# Side-chain swaps in a nanobody against a Chromobacteriaceae lipoprotein

The target is a lipoprotein from Chromobacteriaceae, or possibly one domain of it. Its binding site spans strands and loops, mixing nonpolar side chains with charged ones.

Target: MKKLAALAVLPLIACSKFHGETWTATKDMPAFEQANDDLRNPVFTIKQGEACTPLDESVQKVYAYTKVRCSNKEGWVVDDAFQK

Starting nanobody: QVQLVESGGGLVQPGGSLRLSCAASRSFSRFWLLGWYRQAPGKERESVASHFLGGKQPYADSVKGRFTISRDNAKNTVYLQMNSLKPEDTAVYYCTTFDFASAELSWGQGTQVTVSS

All structures and effects on binding described here were computed, not measured. Numbering runs sequentially along each chain rather than following an antibody scheme.

Initially, the nanobody's W32 in CDR1 lay against target P30, F32, L39 and V78. Its framework residue S47 and CDR2 residues S50, F52 and P58 surrounded target Y63. In CDR3, F98 and F100 met the surface around target P30, while L105 reached target L39 and R40. Each variant was made from, and compared with, the best design so far.

## F100L

With F100L, predicted binding was stronger. The CDR3 phenylalanine had covered target D28, M29, P30 and T45, whereas leucine touched only D28 and P30. A smaller nonpolar side chain may fit more comfortably here, though the contacts alone did not explain the gain. The swap was kept.

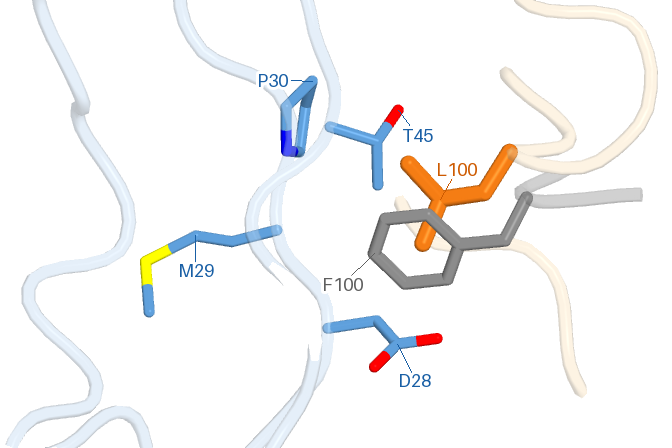
F100L beside target D28, M29, P30 and T45, with the old side chain gray, the new one orange and target residues blue. The close-ups each come from a single predicted structure, whose polar contacts are dashed; the text goes by what most predictions agree on, which may be fewer bonds.

## L33F

L33F lowered predicted affinity. The CDR1 leucine had grazed target L39, and phenylalanine made fuller contact. The added bulk may have carried a cost elsewhere, and L33 stayed.

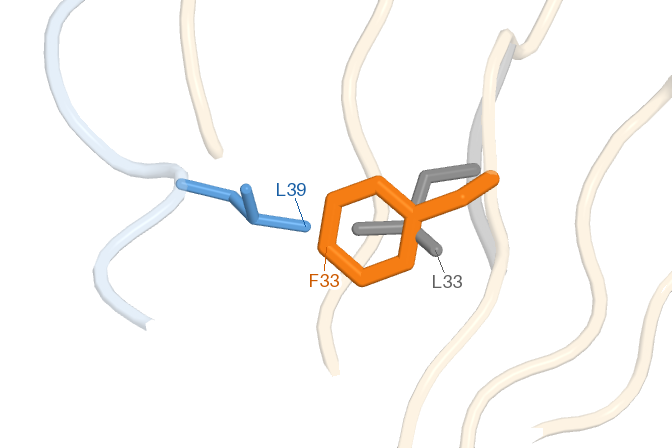
L33F next to target L39.

## L53V + L100E

L53V + L100E made predicted binding much weaker and left no reliable binding geometry. L53 in CDR2 had only brushed target K27, while L100 had rested on target D28 and P30. Glutamate could be repelled by D28, but its effect was not separated from the valine's.

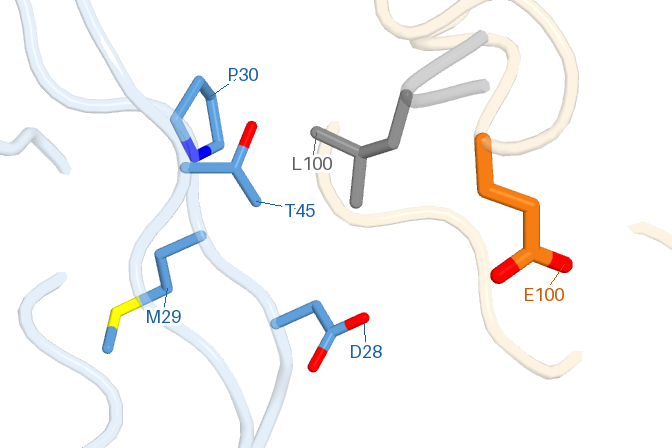
L100E among target D28, M29, P30 and T45.

## F52I + G54K + L100E + L105P

The calculation strongly disfavored F52I + G54K + L100E + L105P and could not place it with confidence. The swaps removed a ring touching target L39, Y63 and V78, added lysine near target K27 and D79, returned glutamate to the vicinity of target D28, and replaced a leucine touching target R40. Any of these could have contributed.

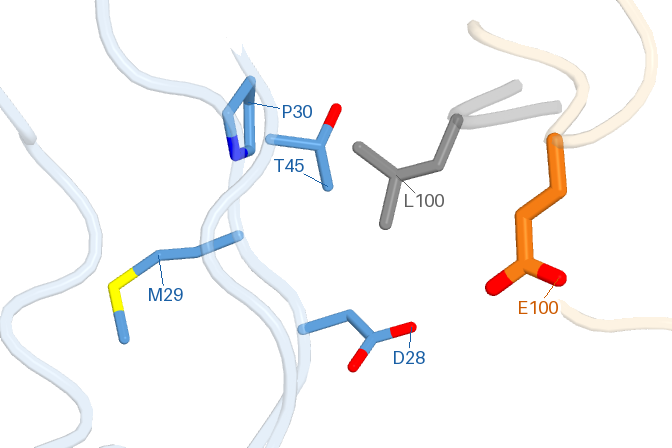
L100E with target D28, M29, P30 and T45, the variant overlaid on the earlier design's pose.

## F52I + Y59W + L100G + L105Y

Predicted affinity fell sharply with F52I + Y59W + L100G + L105Y, and the pose was uncertain. Besides losing the ring at 52, the nanobody lost its side chain against target D28 and P30. It also gained bulk at 59, near target K61 and V62, and at 105, near target R40. No single cause could be assigned.

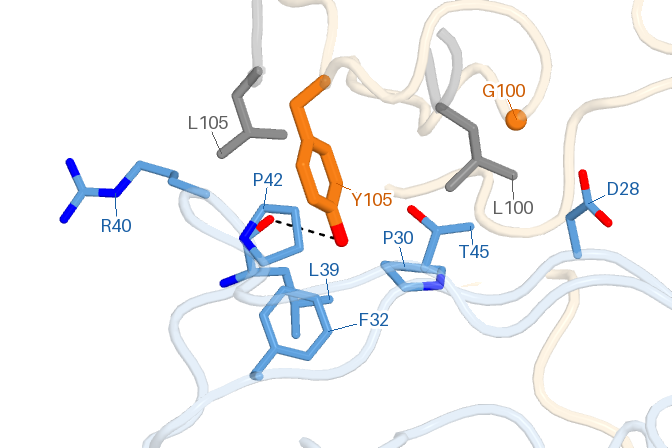
L105Y and L100G with target D28, P30, F32, L39, R40, P42 and T45.

## F98P

F98P alone gave much weaker predicted binding, with no dependable pose. F98 had lain against target P30 and P42, a natural pairing of aromatic and proline rings. Proline at 98 offers less surface and constrains the backbone, either of which could unsettle CDR3.

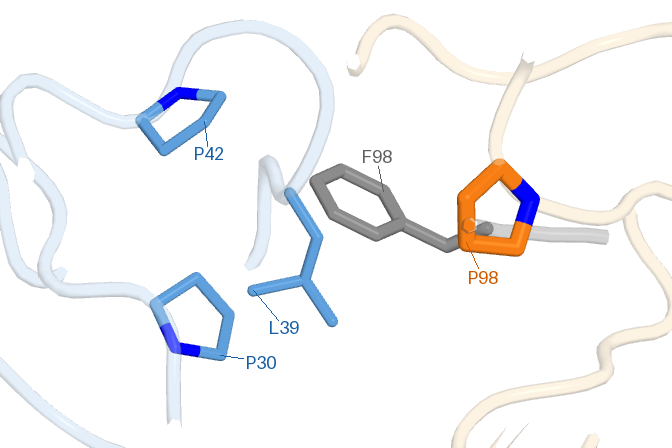
F98P with target P30, L39 and P42, the variant overlaid on the earlier design's pose.

## P58L

P58L was disfavored by the calculation. The CDR2 proline had leaned on target Y63, and the leucine variant could not be positioned reliably. Leucine may be too large for this spot.

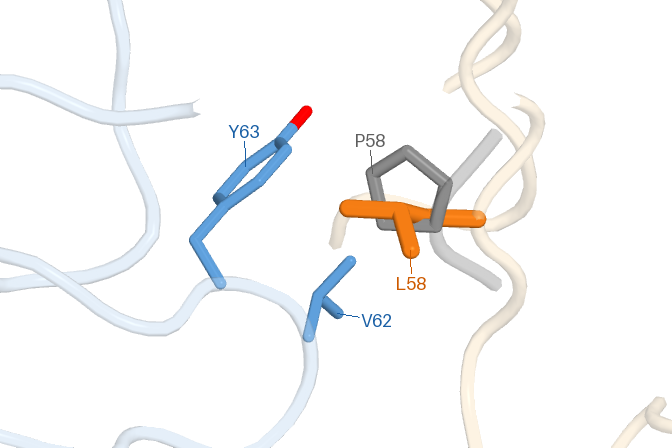
P58L beside target V62 and Y63.

## L53R + L105M

For L53R + L105M, predicted affinity was far lower and the binding geometry unclear. Arginine brought positive charge near target K27, while methionine replaced the leucine against target R40. Repulsion or poorer packing was plausible, but neither was isolated.

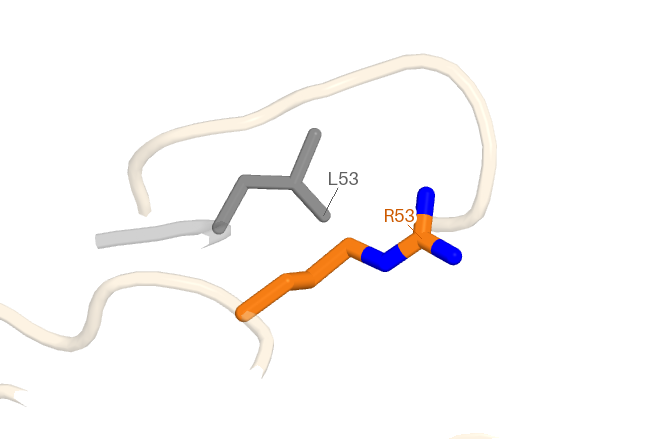
L53R overlaid on the earlier design's pose, with no target residue close enough to draw.

## Y59F

Y59F left predicted binding essentially unchanged. Both rings only skimmed target K61 and V62, suggesting that the hydroxyl of this CDR2 tyrosine contributed little. Y59 was retained.

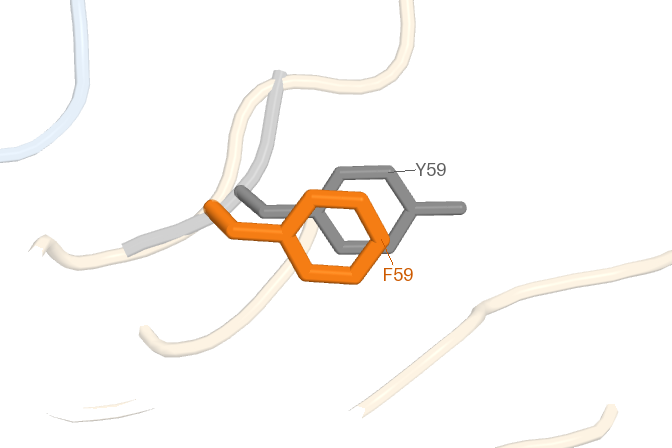
Y59F, with no target residue near enough to show.

## L53S + G54S

L53S + G54S made predicted binding much stronger. Both CDR2 positions had made only glancing contacts, with target K27 and, for G54, target D79. S53 had no steady partner, but S54 hydrogen-bonded to D79, and the nanobody's K56 gained a salt bridge to the same aspartate. These polar interactions probably outweighed F52's lost contact with target L39. The pair entered the best design so far.

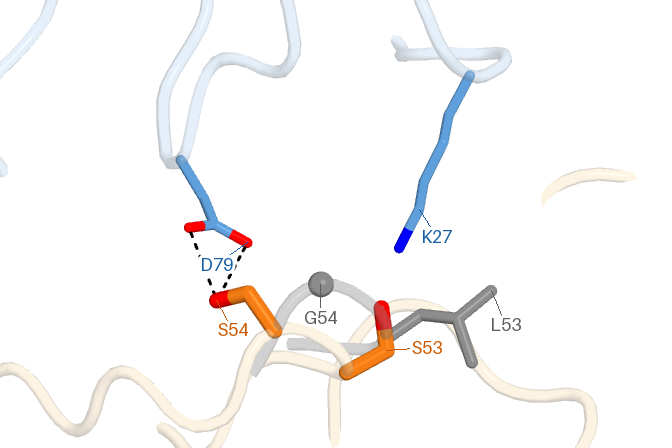
G54S and L53S near target K27 and D79.

## F98W

Predicted affinity dropped steeply with F98W. Phenylalanine had by now been touching target P30, F32 and P42, and tryptophan kept only the prolines. Elsewhere, the nanobody's D61 lost its backbone hydrogen bond and packing with target K61, and L105 left target L39. The larger ring apparently shifted the whole interface.

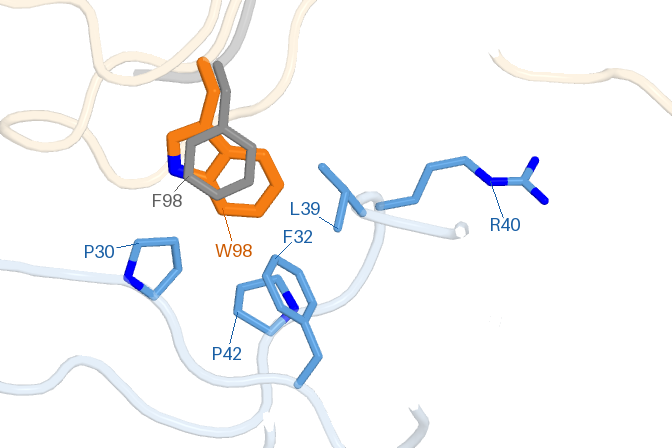
F98W amid target P30, F32, L39, R40 and P42.

## F52L + A103M

The calculation favored F52L + A103M. Leucine gave up the ring's contact with target Y63 but kept V78 and D79. In CDR3, alanine had scarcely reached target P42, whereas methionine extended over P30, P42 and F44, a nonpolar patch suited to its flexible chain. The nanobody's W32 and S53 also gained hydrogen bonds to target D79, although the K56 salt bridge disappeared. Both swaps were carried forward, their separate shares unknown.

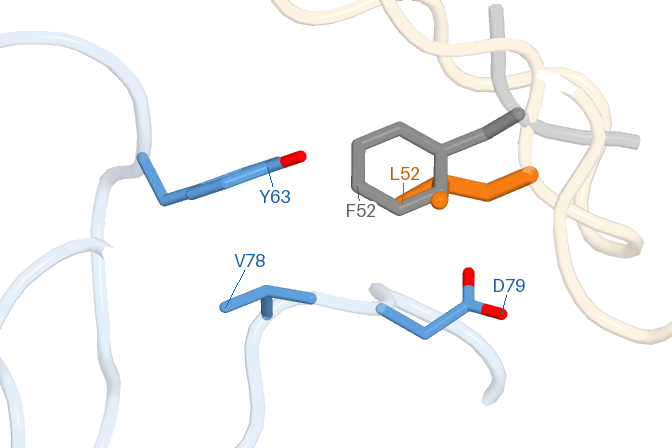
F52L beside target Y63, V78 and D79.

## S29D + L105Q

S29D + L105Q weakened predicted binding. Position 29 in CDR1 had no steady target contact either way. Glutamine at 105 kept target R40 but lost L39, while L52 lost target V78 and D79, and S53 its bond to D79. New contacts from the nanobody's L33 and Y37 to target L39, and from the S53 backbone to target K27, apparently did not compensate.

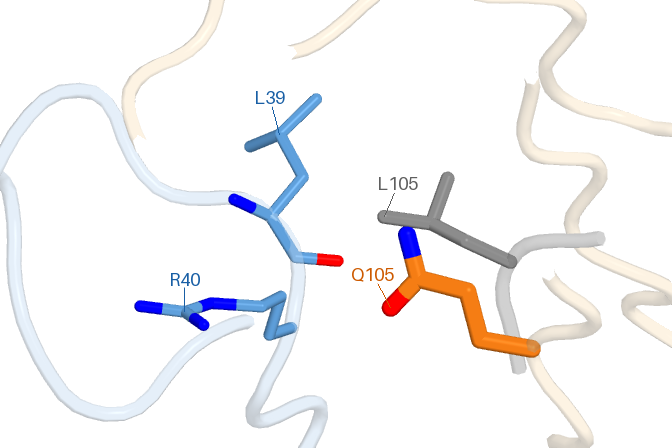
L105Q next to target L39 and R40.

## L52I + F98K

L52I + F98K was heavily disfavored by the calculation, which found no trustworthy pose. Isoleucine changed the branching of the side chain against target V78 and D79. Lysine put a charge where a ring had met target P30, F32 and P42. Given the single swaps at 98, losing that ring was a likely contributor.

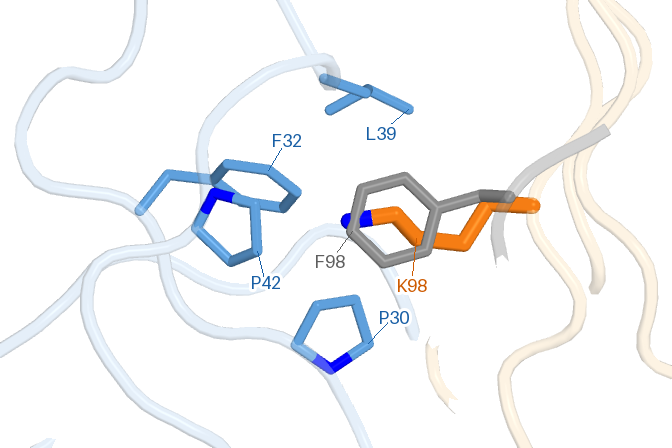
F98K with target P30, F32, L39 and P42.

## S53R + F98I

With S53R + F98I, predicted binding was far weaker. Arginine hydrogen-bonded to the backbone of target D28 and reached target D79 through its own backbone, and L100 gained a backbone bond to target T45. However, I98 lost target P30, keeping F32 and P42. The nanobody's K56 and D61 also lost their bonds to the backbones of target V78 and K61, so the new hydrogen bonds may have reflected a poorer overall fit.

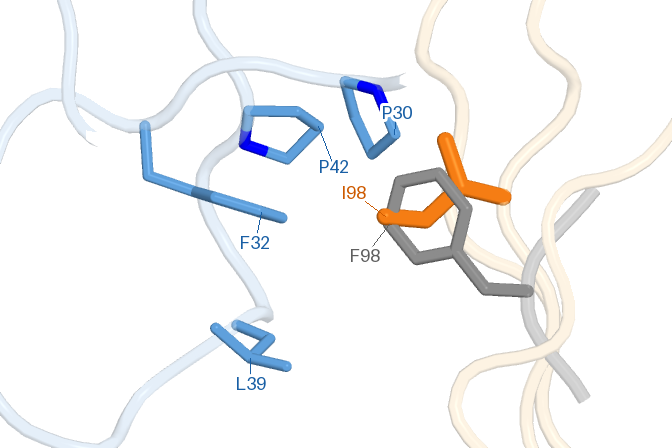
F98I against target P30, F32, L39 and P42.

## F28I + Q57I + P58N + S102E

F28I + Q57I + P58N + S102E raised predicted affinity. Positions 28, 57 and 102, one in each CDR, had no steady target contact before or after, and N58 lay against target Y63 as proline had. Framework Y37 gained a hydrogen bond to the backbone of target L39. Meanwhile, S47 lost target Y63, W32 lost packing against target D79, and framework R45 approached the like-charged target R40. These mixed changes did not explain the gain. All four swaps joined the best design so far.

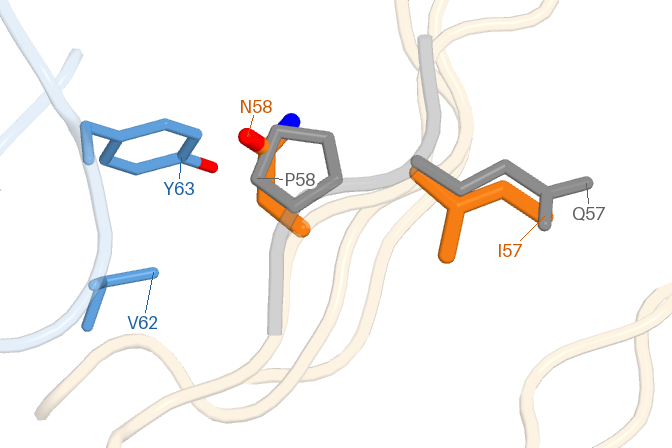
P58N and Q57I near target V62 and Y63.

## N58T + L105P

N58T + L105P gave much lower predicted affinity. Threonine added target V62 to its Y63 contact, and the nanobody's S47 and L33 regained target Y63 and L39, respectively. Proline at 105 hardly reached target R40, however, while F98 lost target P30 and F32, and D61 lost packing against target K61. Proline may have distorted CDR3, though it was never tried alone.

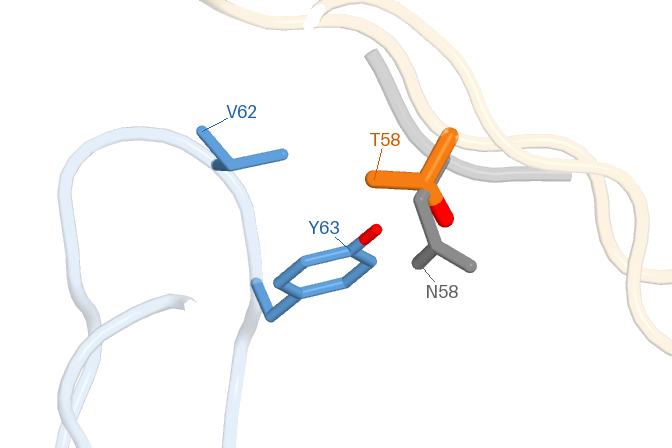
N58T beside target V62 and Y63.

## F98I + L105K

Predicted binding weakened greatly with F98I + L105K. I98 touched target L39 instead of P30, F32 and P42. M103 lost target P30 and F44, and L52 lost target D79, while S47 gained a bond to the backbone of target D37. Lysine still touched target R40 but brought a like charge. Disrupted CDR3 packing and repulsion could both have contributed.

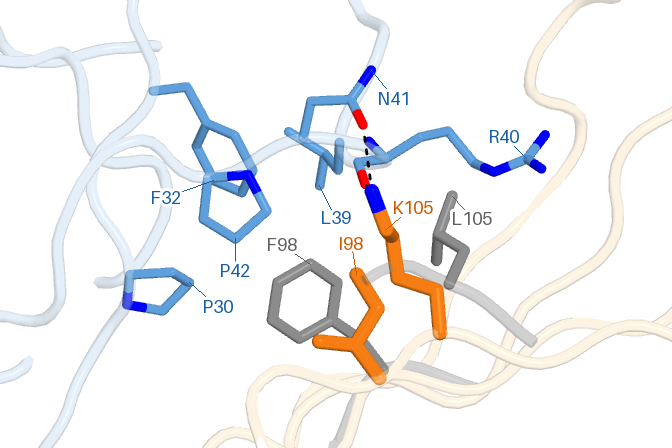
F98I and L105K with target P30, F32, L39, R40, N41 and P42.

## The final design

The best design overall carried F28I + F52L + L53S + G54S + Q57I + P58N + F100L + S102E + A103M. Its predicted binding was much stronger than that of the starting nanobody, and its interface was modelled with confidence.

Final nanobody: QVQLVESGGGLVQPGGSLRLSCAASRSISRFWLLGWYRQAPGKERESVASHLSSGKINYADSVKGRFTISRDNAKNTVYLQMNSLKPEDTAVYYCTTFDLAEMELSWGQGTQVTVSS

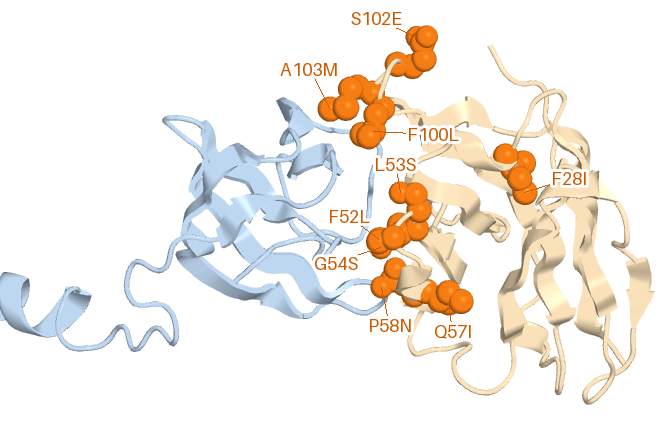
The final complex, with the target pale blue, the nanobody pale orange and side chains that differ from the start shown as orange spheres.

## What this target wants from a binder

The predictions favored nonpolar cover around target P30, F32, P42 and F44, supplied by the nanobody's W32, F98, L100 and M103. Position 98 was especially demanding, since every variant that replaced its phenylalanine fared far worse. At 100, leucine was preferred to phenylalanine.

Around target V78 and D79, the calculation favored leucine at 52 alongside serines at 53 and 54, with S54 and W32 hydrogen-bonding to the aspartate. The nanobody's S50 and N58 held target Y63, its Y37 and D61 bonded to the target backbone, and L105 and W107 lay against target R40.

The predictions argued directly against proline or tryptophan at 98, phenylalanine at 33 and leucine at 58. Isoleucine at 52, arginine at 53, glutamate or glycine at 100 and every replacement of L105 appeared only in disfavored combinations, so those warnings were less certain. Extra contacts alone did not ensure higher predicted affinity, particularly when established ones were lost.